Interviewer: How does a helical binder grip a surface that mixes aromatic rings, exposed backbone and positively charged side chains? That is the problem posed by this gamma-glutamylcyclotransferase AIG2-like domain-containing protein from unclassified Candidatus Hadarchaeia.

Target: MKGRVLFAYEEDIKGVGSGWQFYHIFKKPPHKHEGHVILGRDALKLKGDDGLEANIPYGKIKGLYLGFDEIFKRRMSIFRPLRIRYQTDGGKDTVYLFVGFHRAMYLFSLRAWPIPKTKNGIWLDALKRKV

Starting minibinder: SDLEEYFSYVANNESFPEDIRMLARSLVDGFRLADAIRKQIAETEDEEDAAELREILEDAYMLIRDGLKFFAKLYAEYLRRKGQ

This is the structural model for those sequences.
């Protein structure tokens, strides 16, 4: 299972300036990277178009949560992030995902005005079966 | 709406600074999104789905309101710089 993804680590979200949300909030959620997410056999893989890669073995995932939190707050996005907390050699990482986000879904349809959604729920369910 | 037309005008007028134009574009997107959500709620029969859409709509209104306040601040600063 593979999808387009917008994603950011906790430190990236903490660095979002006070003005950013006012300029972009209705177009797409805050993110640092855009790329692909792959539900692999043994690991979740993140591949940013900018060359950032993360390989997250399912056994290293310590938490899955669909929603806002103390870092990615309710007023930062219309869309709920999929939060993944996982163990690394350097400690713990927290990453926020928006899988299958497509801006055109709510800009170009006249008959089926899209509900502003991501595929985050589908990916949460799939990840829960692997963890 | 009159507000959507005004901010569309601002967003497309190169005589305004880029930060004001970008914010005006964002507000246009917000008005359109809120309108889309309202229409979707009217077509949604599942009450759980409709309730979720109403929460999203409420968030969109709050974000639009915050954006309007920020625009008023930036626009007032622009007028001060332009006037003197």
């Amino acid at each position: 299972m593979k999808g387009r993804v917008l994603f950011a680590y906790e430190e990236d979200i903490k660095g979002v300036g006070s003005g950013w949300q006012f300029y972009h909030i209705f177009k797409k959620p805050p993110h640092k990277h855009e790329g692909h997410v792959i539900l692999g056999r043994d690991a979740l893989k993140l591949k940013g178009d900018d060359g950032l890669e993360a390989n997250i073995p399912y056994g290293k995932i310590k938490g899955l949560y669909l929603g806002f939190d103390e870092i990615f707050k309710r007023r930062m996005s219309i869309f709920r992030p999929l939060r993944i907390r996982y163990q690394t050699d350097g400690g713990k990482d927290t990453v926020y995902l928006f899988v299958g986000f497509h801006r055109a879904m709510y800009l170009f349809s006249l008959r089926a005005w899209p509900i502003p959604k991501t595929k985050n729920g589908i990916w949460l369910d799939a990840l829960k079966r692997k963890v | 709406s009159d507000l959507e037309e005004y901010f569309s005008y601002v967003a497309n007028n190169e005589s305004f600074p880029e930060d004001i134009r970008m914010l005006a574009r964002s507000l246009v997107d917000g008005f359109r999104l809120a309108d889309a959500i309202r229409k979707q709620i009217a077509e949604t029969e599942d009450e759980e789905d409709a309730a979720e859409l109403r929460e999203i709509l409420e968030d969109a209104y709050m974000l639009i309101r915050d954006g309007l306040k920020f625009f008023a601040k930036l626009y007032a600063e622009y007028l001060r710089r332009k006037g003197q």

Designer: Its second and third helices face the site. All structures and outcomes here are computed, with no binding measured. Each design is compared with the parent, the best so far. Changed residues belong to the binder, and the partners they touch to the target.

Interviewer: What happens with A36Q, in the second helix?

Designer: A36 rests against the target's W113. The design ranks lower, and the prediction cannot place it reliably. Glutamine may be too long or polar here.

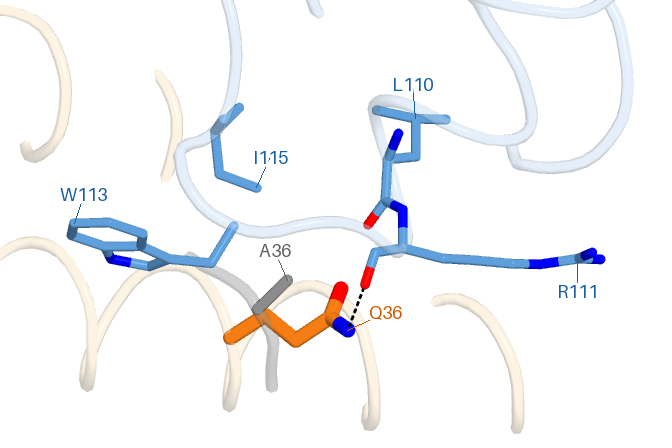
A36Q near target L110, R111, W113 and I115, with the old side chain gray, the new one orange and the target blue. Only one of the repeated predictions is pictured each time, with dashes for its possible hydrogen bonds; the discussion ignores those that don't recur across predictions.

Interviewer: And D66Q, in the third helix?

Designer: D66 touches F22 and forms a salt bridge with R75. This design underperforms in silico, its placement uncertain. Losing the charge opposite the arginine is a plausible cause.

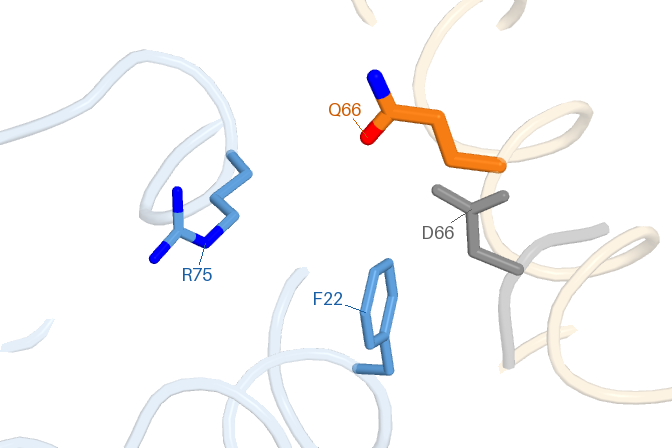
D66Q beside target F22 and R75.

Interviewer: What about R25I+R32S+A60G?

Designer: Neither second-helix arginine has a steady partner, and A60, in the third helix, only grazes F26. The modelled interface deteriorates, leaving no dependable binding mode. The old contacts explain little, though glycine can destabilize a helix.

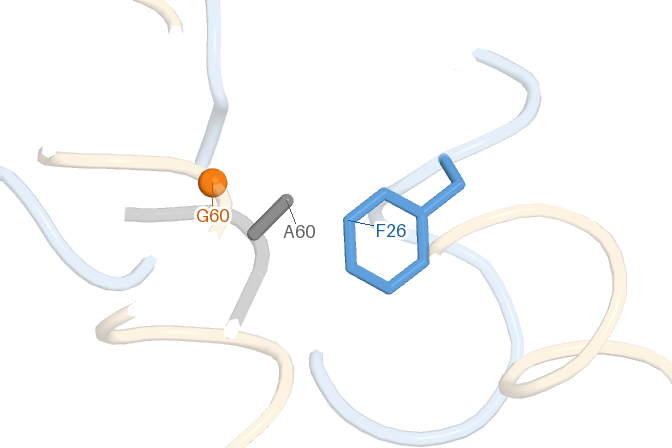
A60G near target F26.

Interviewer: How does D66L+F70Y fare?

Designer: D66 pairs with R75, while nearby F70 lies against F22 and Y23. It ranks lower, with no trustworthy placement. The charge is gone again, but the added hydroxyl could also contribute.

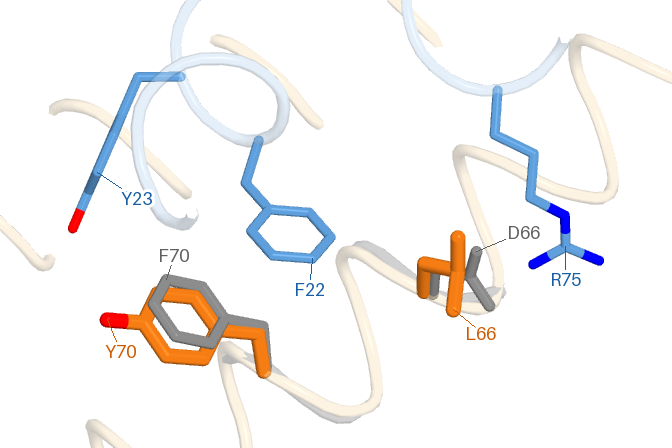
D66L+F70Y laid onto the parent's pose, with target F22, Y23 and R75.

Interviewer: And S26F+D29E, in the second helix?

Designer: S26 hydrogen-bonds to the F22 backbone and touches Y23, and D29 meets K27. The pair underperforms in silico and finds no clear docking position. Phenylalanine cannot supply serine's hydrogen bond, though neither change is isolated.

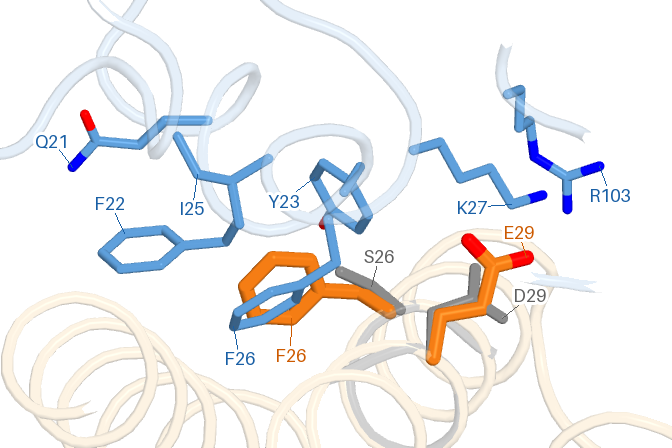
S26F+D29E laid onto the parent's pose, with target Q21, F22, Y23, I25, F26 and K27.

Interviewer: What does M22K+S26G+L63Y do?

Designer: M22 and S26 both touch Y23, while L63, in the third helix, sits against I25, F26 and R75. The design ranks lower and its position is unresolved. Added charge, a lost hydroxyl or extra bulk could each be responsible.

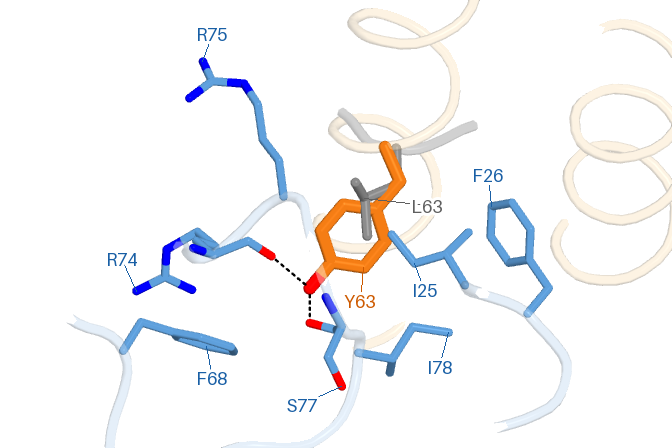
L63Y among target I25, F26, R74, R75 and I78.

Interviewer: What about D66G?

Designer: This removes the side chain that meets F22 and R75. The modelled interface deteriorates, and no reliable arrangement emerges. As with glutamine and leucine, the missing salt bridge may matter.

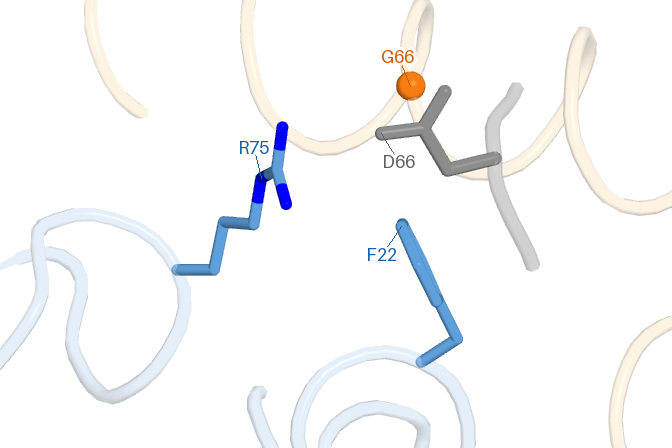
D66G beside target F22 and R75.

Interviewer: And S26N?

Designer: It replaces the serine that touches Y23 and bonds to the F22 backbone. The design ranks far higher and becomes the parent. N26 hydrogen-bonds to the backbone of Q21, F22 and F26, and nestles against F22, Y23 and H24. Its amide both donates and accepts hydrogen bonds, which probably suits this exposed backbone. Elsewhere, binder I56 gains contact with F79, and D19 loses its hold on Y23.

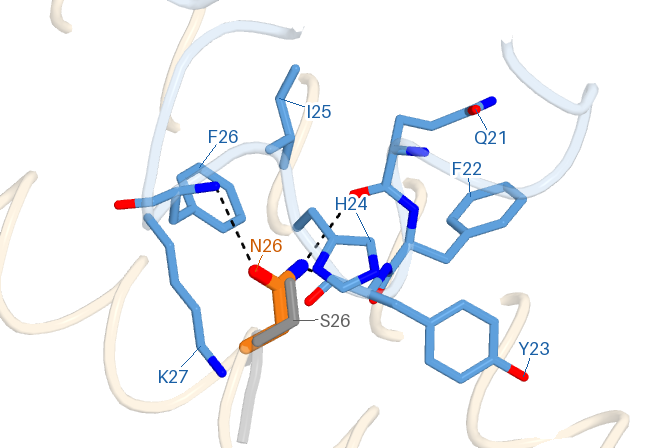
S26N beside the target stretch from Q21 to K27.

Interviewer: How does D19S+L23F+E52R compare?

Designer: In the second helix, D19 now just brushes Y23, and L23 touches F22 and Y23. E52, in the third, skims K117. The combination underperforms in silico. S19 and R52 remain marginal, and F23 keeps only F22. Binder F70 also loses Y23, and Q40 loses I115. The larger ring may disturb the fit, but the changes cannot be separated.

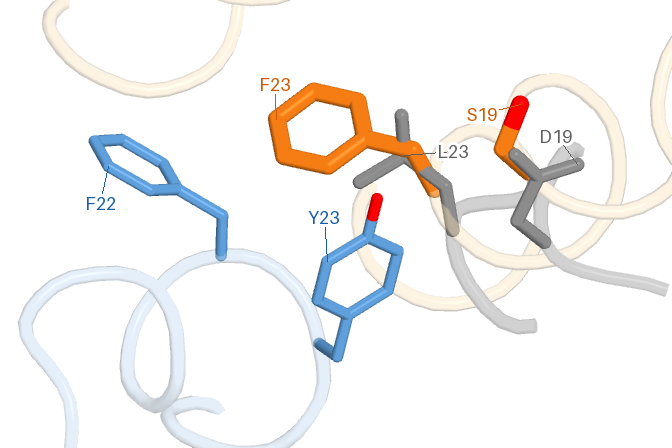
L23F and D19S near target F22 and Y23.

Interviewer: What happens with D66Y?

Designer: In this parent, D66 still forms its salt bridge with R75. The design ranks lower. Y66 leans on R75, and binder Q40 gains P114, but these contacts apparently do not replace the charge pairing.

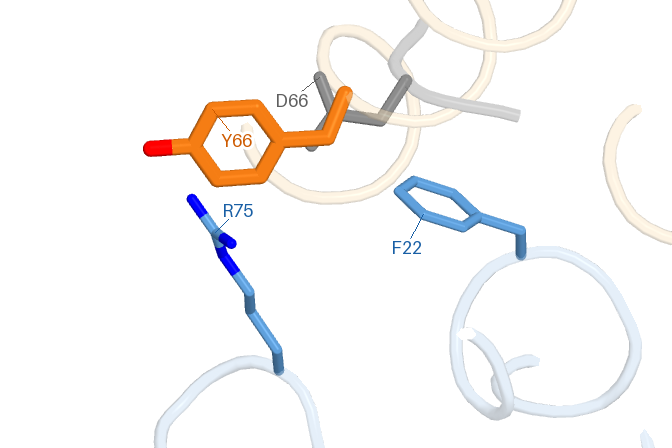
D66Y beside target F22 and R75.

Interviewer: And D29S?

Designer: D29 now lies against the target's F26. The modelled interface improves, so this becomes the parent. S29 keeps that contact, while binder F70 loses Y23. The contacts do not explain the gain, though a small neutral residue may sit more comfortably than a carboxylate beside a ring.

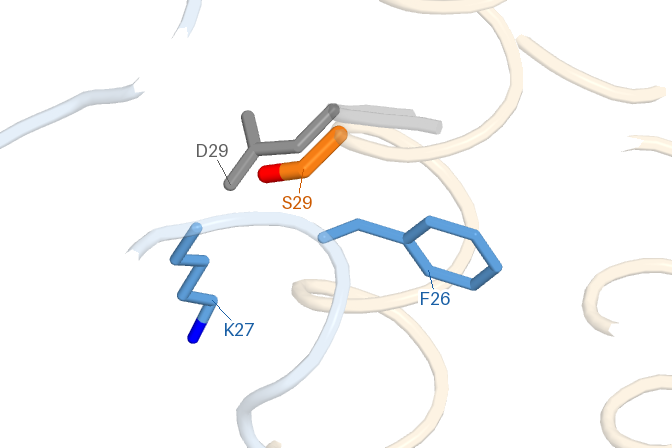
D29S near target F26 and K27.

Interviewer: What about A60L?

Designer: A60 is at the fringe of the target's F26. The design ranks about level, and the parent stays. Leucine makes fuller contact with the ring, so there seems to be room, but filling it brings no evident benefit.

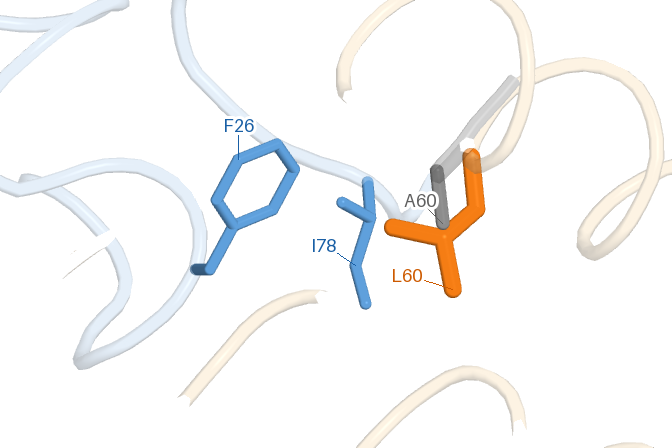
A60L near target F26 and I78.

Interviewer: How does N26F fare?

Designer: N26 here bonds to the backbone of Q21, F22, I25 and F26, amid the target's rings. The design ranks far lower and cannot be placed with confidence. This single change suggests that aromatic bulk is no substitute for the amide's hydrogen bonds.

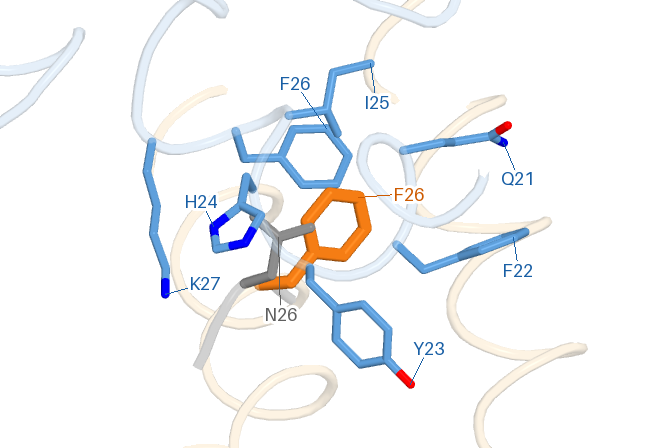
N26F laid onto the parent's pose, with target Q21 to K27.

Interviewer: And N26R+I37Y+F70W?

Designer: Besides N26's backbone bonds, this affects I37, on the second helix against I115, and F70, against F22. It underperforms in silico by a wide margin, without a dependable pose. Arginine probably cannot match asparagine's compact geometry, though the larger rings may share the blame.

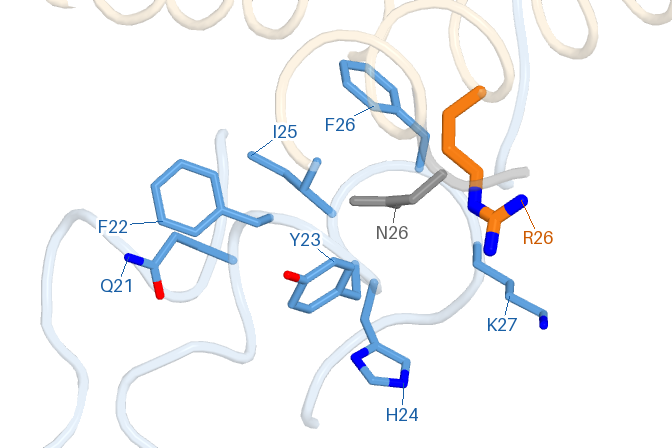
N26R beside target Q21 to K27.

Interviewer: What comes of K39L+M62H+L63N?

Designer: K39, in the second helix, has no steady partner. In the third, M62 touches R74, and L63 touches I25 and F26. The design outperforms the parent in silico and replaces it. H62 hydrogen-bonds to R74, N63 keeps leucine's contacts while bonding to the R74 backbone, and L39 grazes R111. Elsewhere, binder L33 gains L110, L53 gains K117, and E55 forms a salt bridge with R80. The new hydrogen bonds may help, but no change earns individual credit.

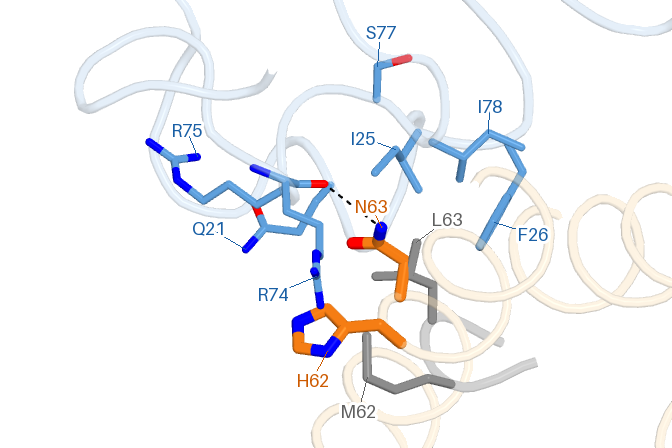
L63N and M62H among target I25, F26, R74, R75 and I78.

Interviewer: And L33M+D59N?

Designer: L33, in the second helix, touches I78 and L110. D59, in the third, meets F68 and I78 and forms salt bridges with R74 and R80. The design ranks higher, and both changes are kept. M33 reaches F26 and L110. N59 gives up the salt bridges, touches F68, R74 and I78, and hydrogen-bonds to the I78 backbone. That bond or methionine's flexible fit could account for the gain.

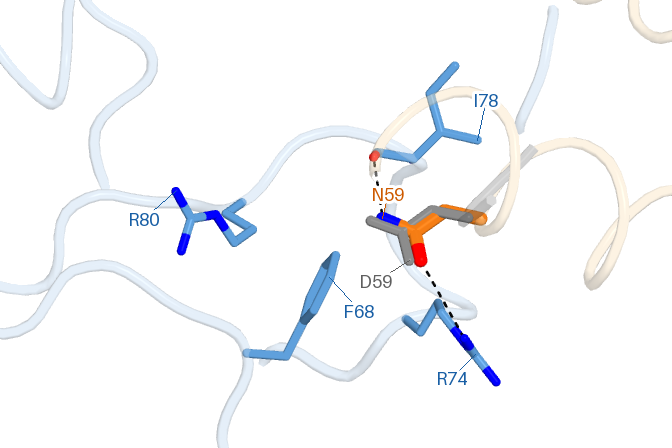
D59N among target F68, R74, I78 and R80.

Interviewer: Which design is best overall?

Designer: That one, carrying S26N+D29S+L33M+K39L+D59N+M62H+L63N. It ranks far higher than the start, and its predicted interface is confident.

Final minibinder: SDLEEYFSYVANNESFPEDIRMLARNLVSGFRMADAIRLQIAETEDEEDAAELREILENAYHNIRDGLKFFAKLYAEYLRRKGQ

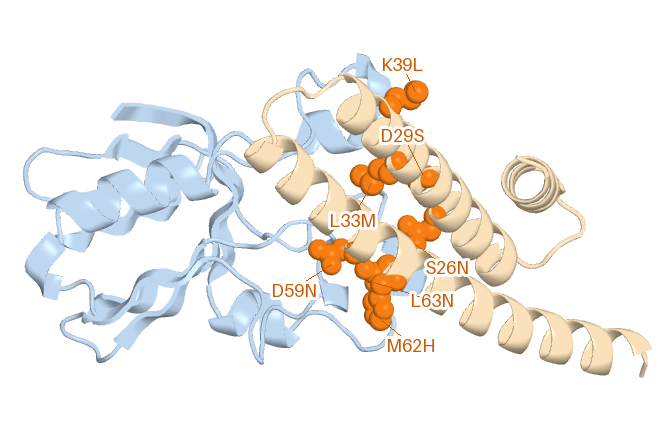
The final complex, with the target pale blue, the binder pale orange and the changed side chains as orange spheres.

Interviewer: So what does this target want from a binder?

Designer: The predictions favor compact amides that reach its exposed backbone. The clearest is asparagine at binder position 26, facing the target's Q21 to F26. N59, N63 and H62 add hydrogen bonds around R74 and I78, though they arrive in combinations.

Nonpolar side chains surround these bonds. Binder M22, L23 and F70 cover the F22 and Y23 patch, M33 and I64 meet F26, and I56 meets I78 and F79. Acidic D49 and E52 pair with K117, and E55 with R80.

The predictions also favor serine over aspartate at binder position 29 and alanine over glutamine at 36, while extra bulk at 60 adds nothing evident. Avoid large side chains at 26. Avoid replacing D66 too, since every substitution tried ranks lower, even though its salt bridge is not among the final modelled contacts.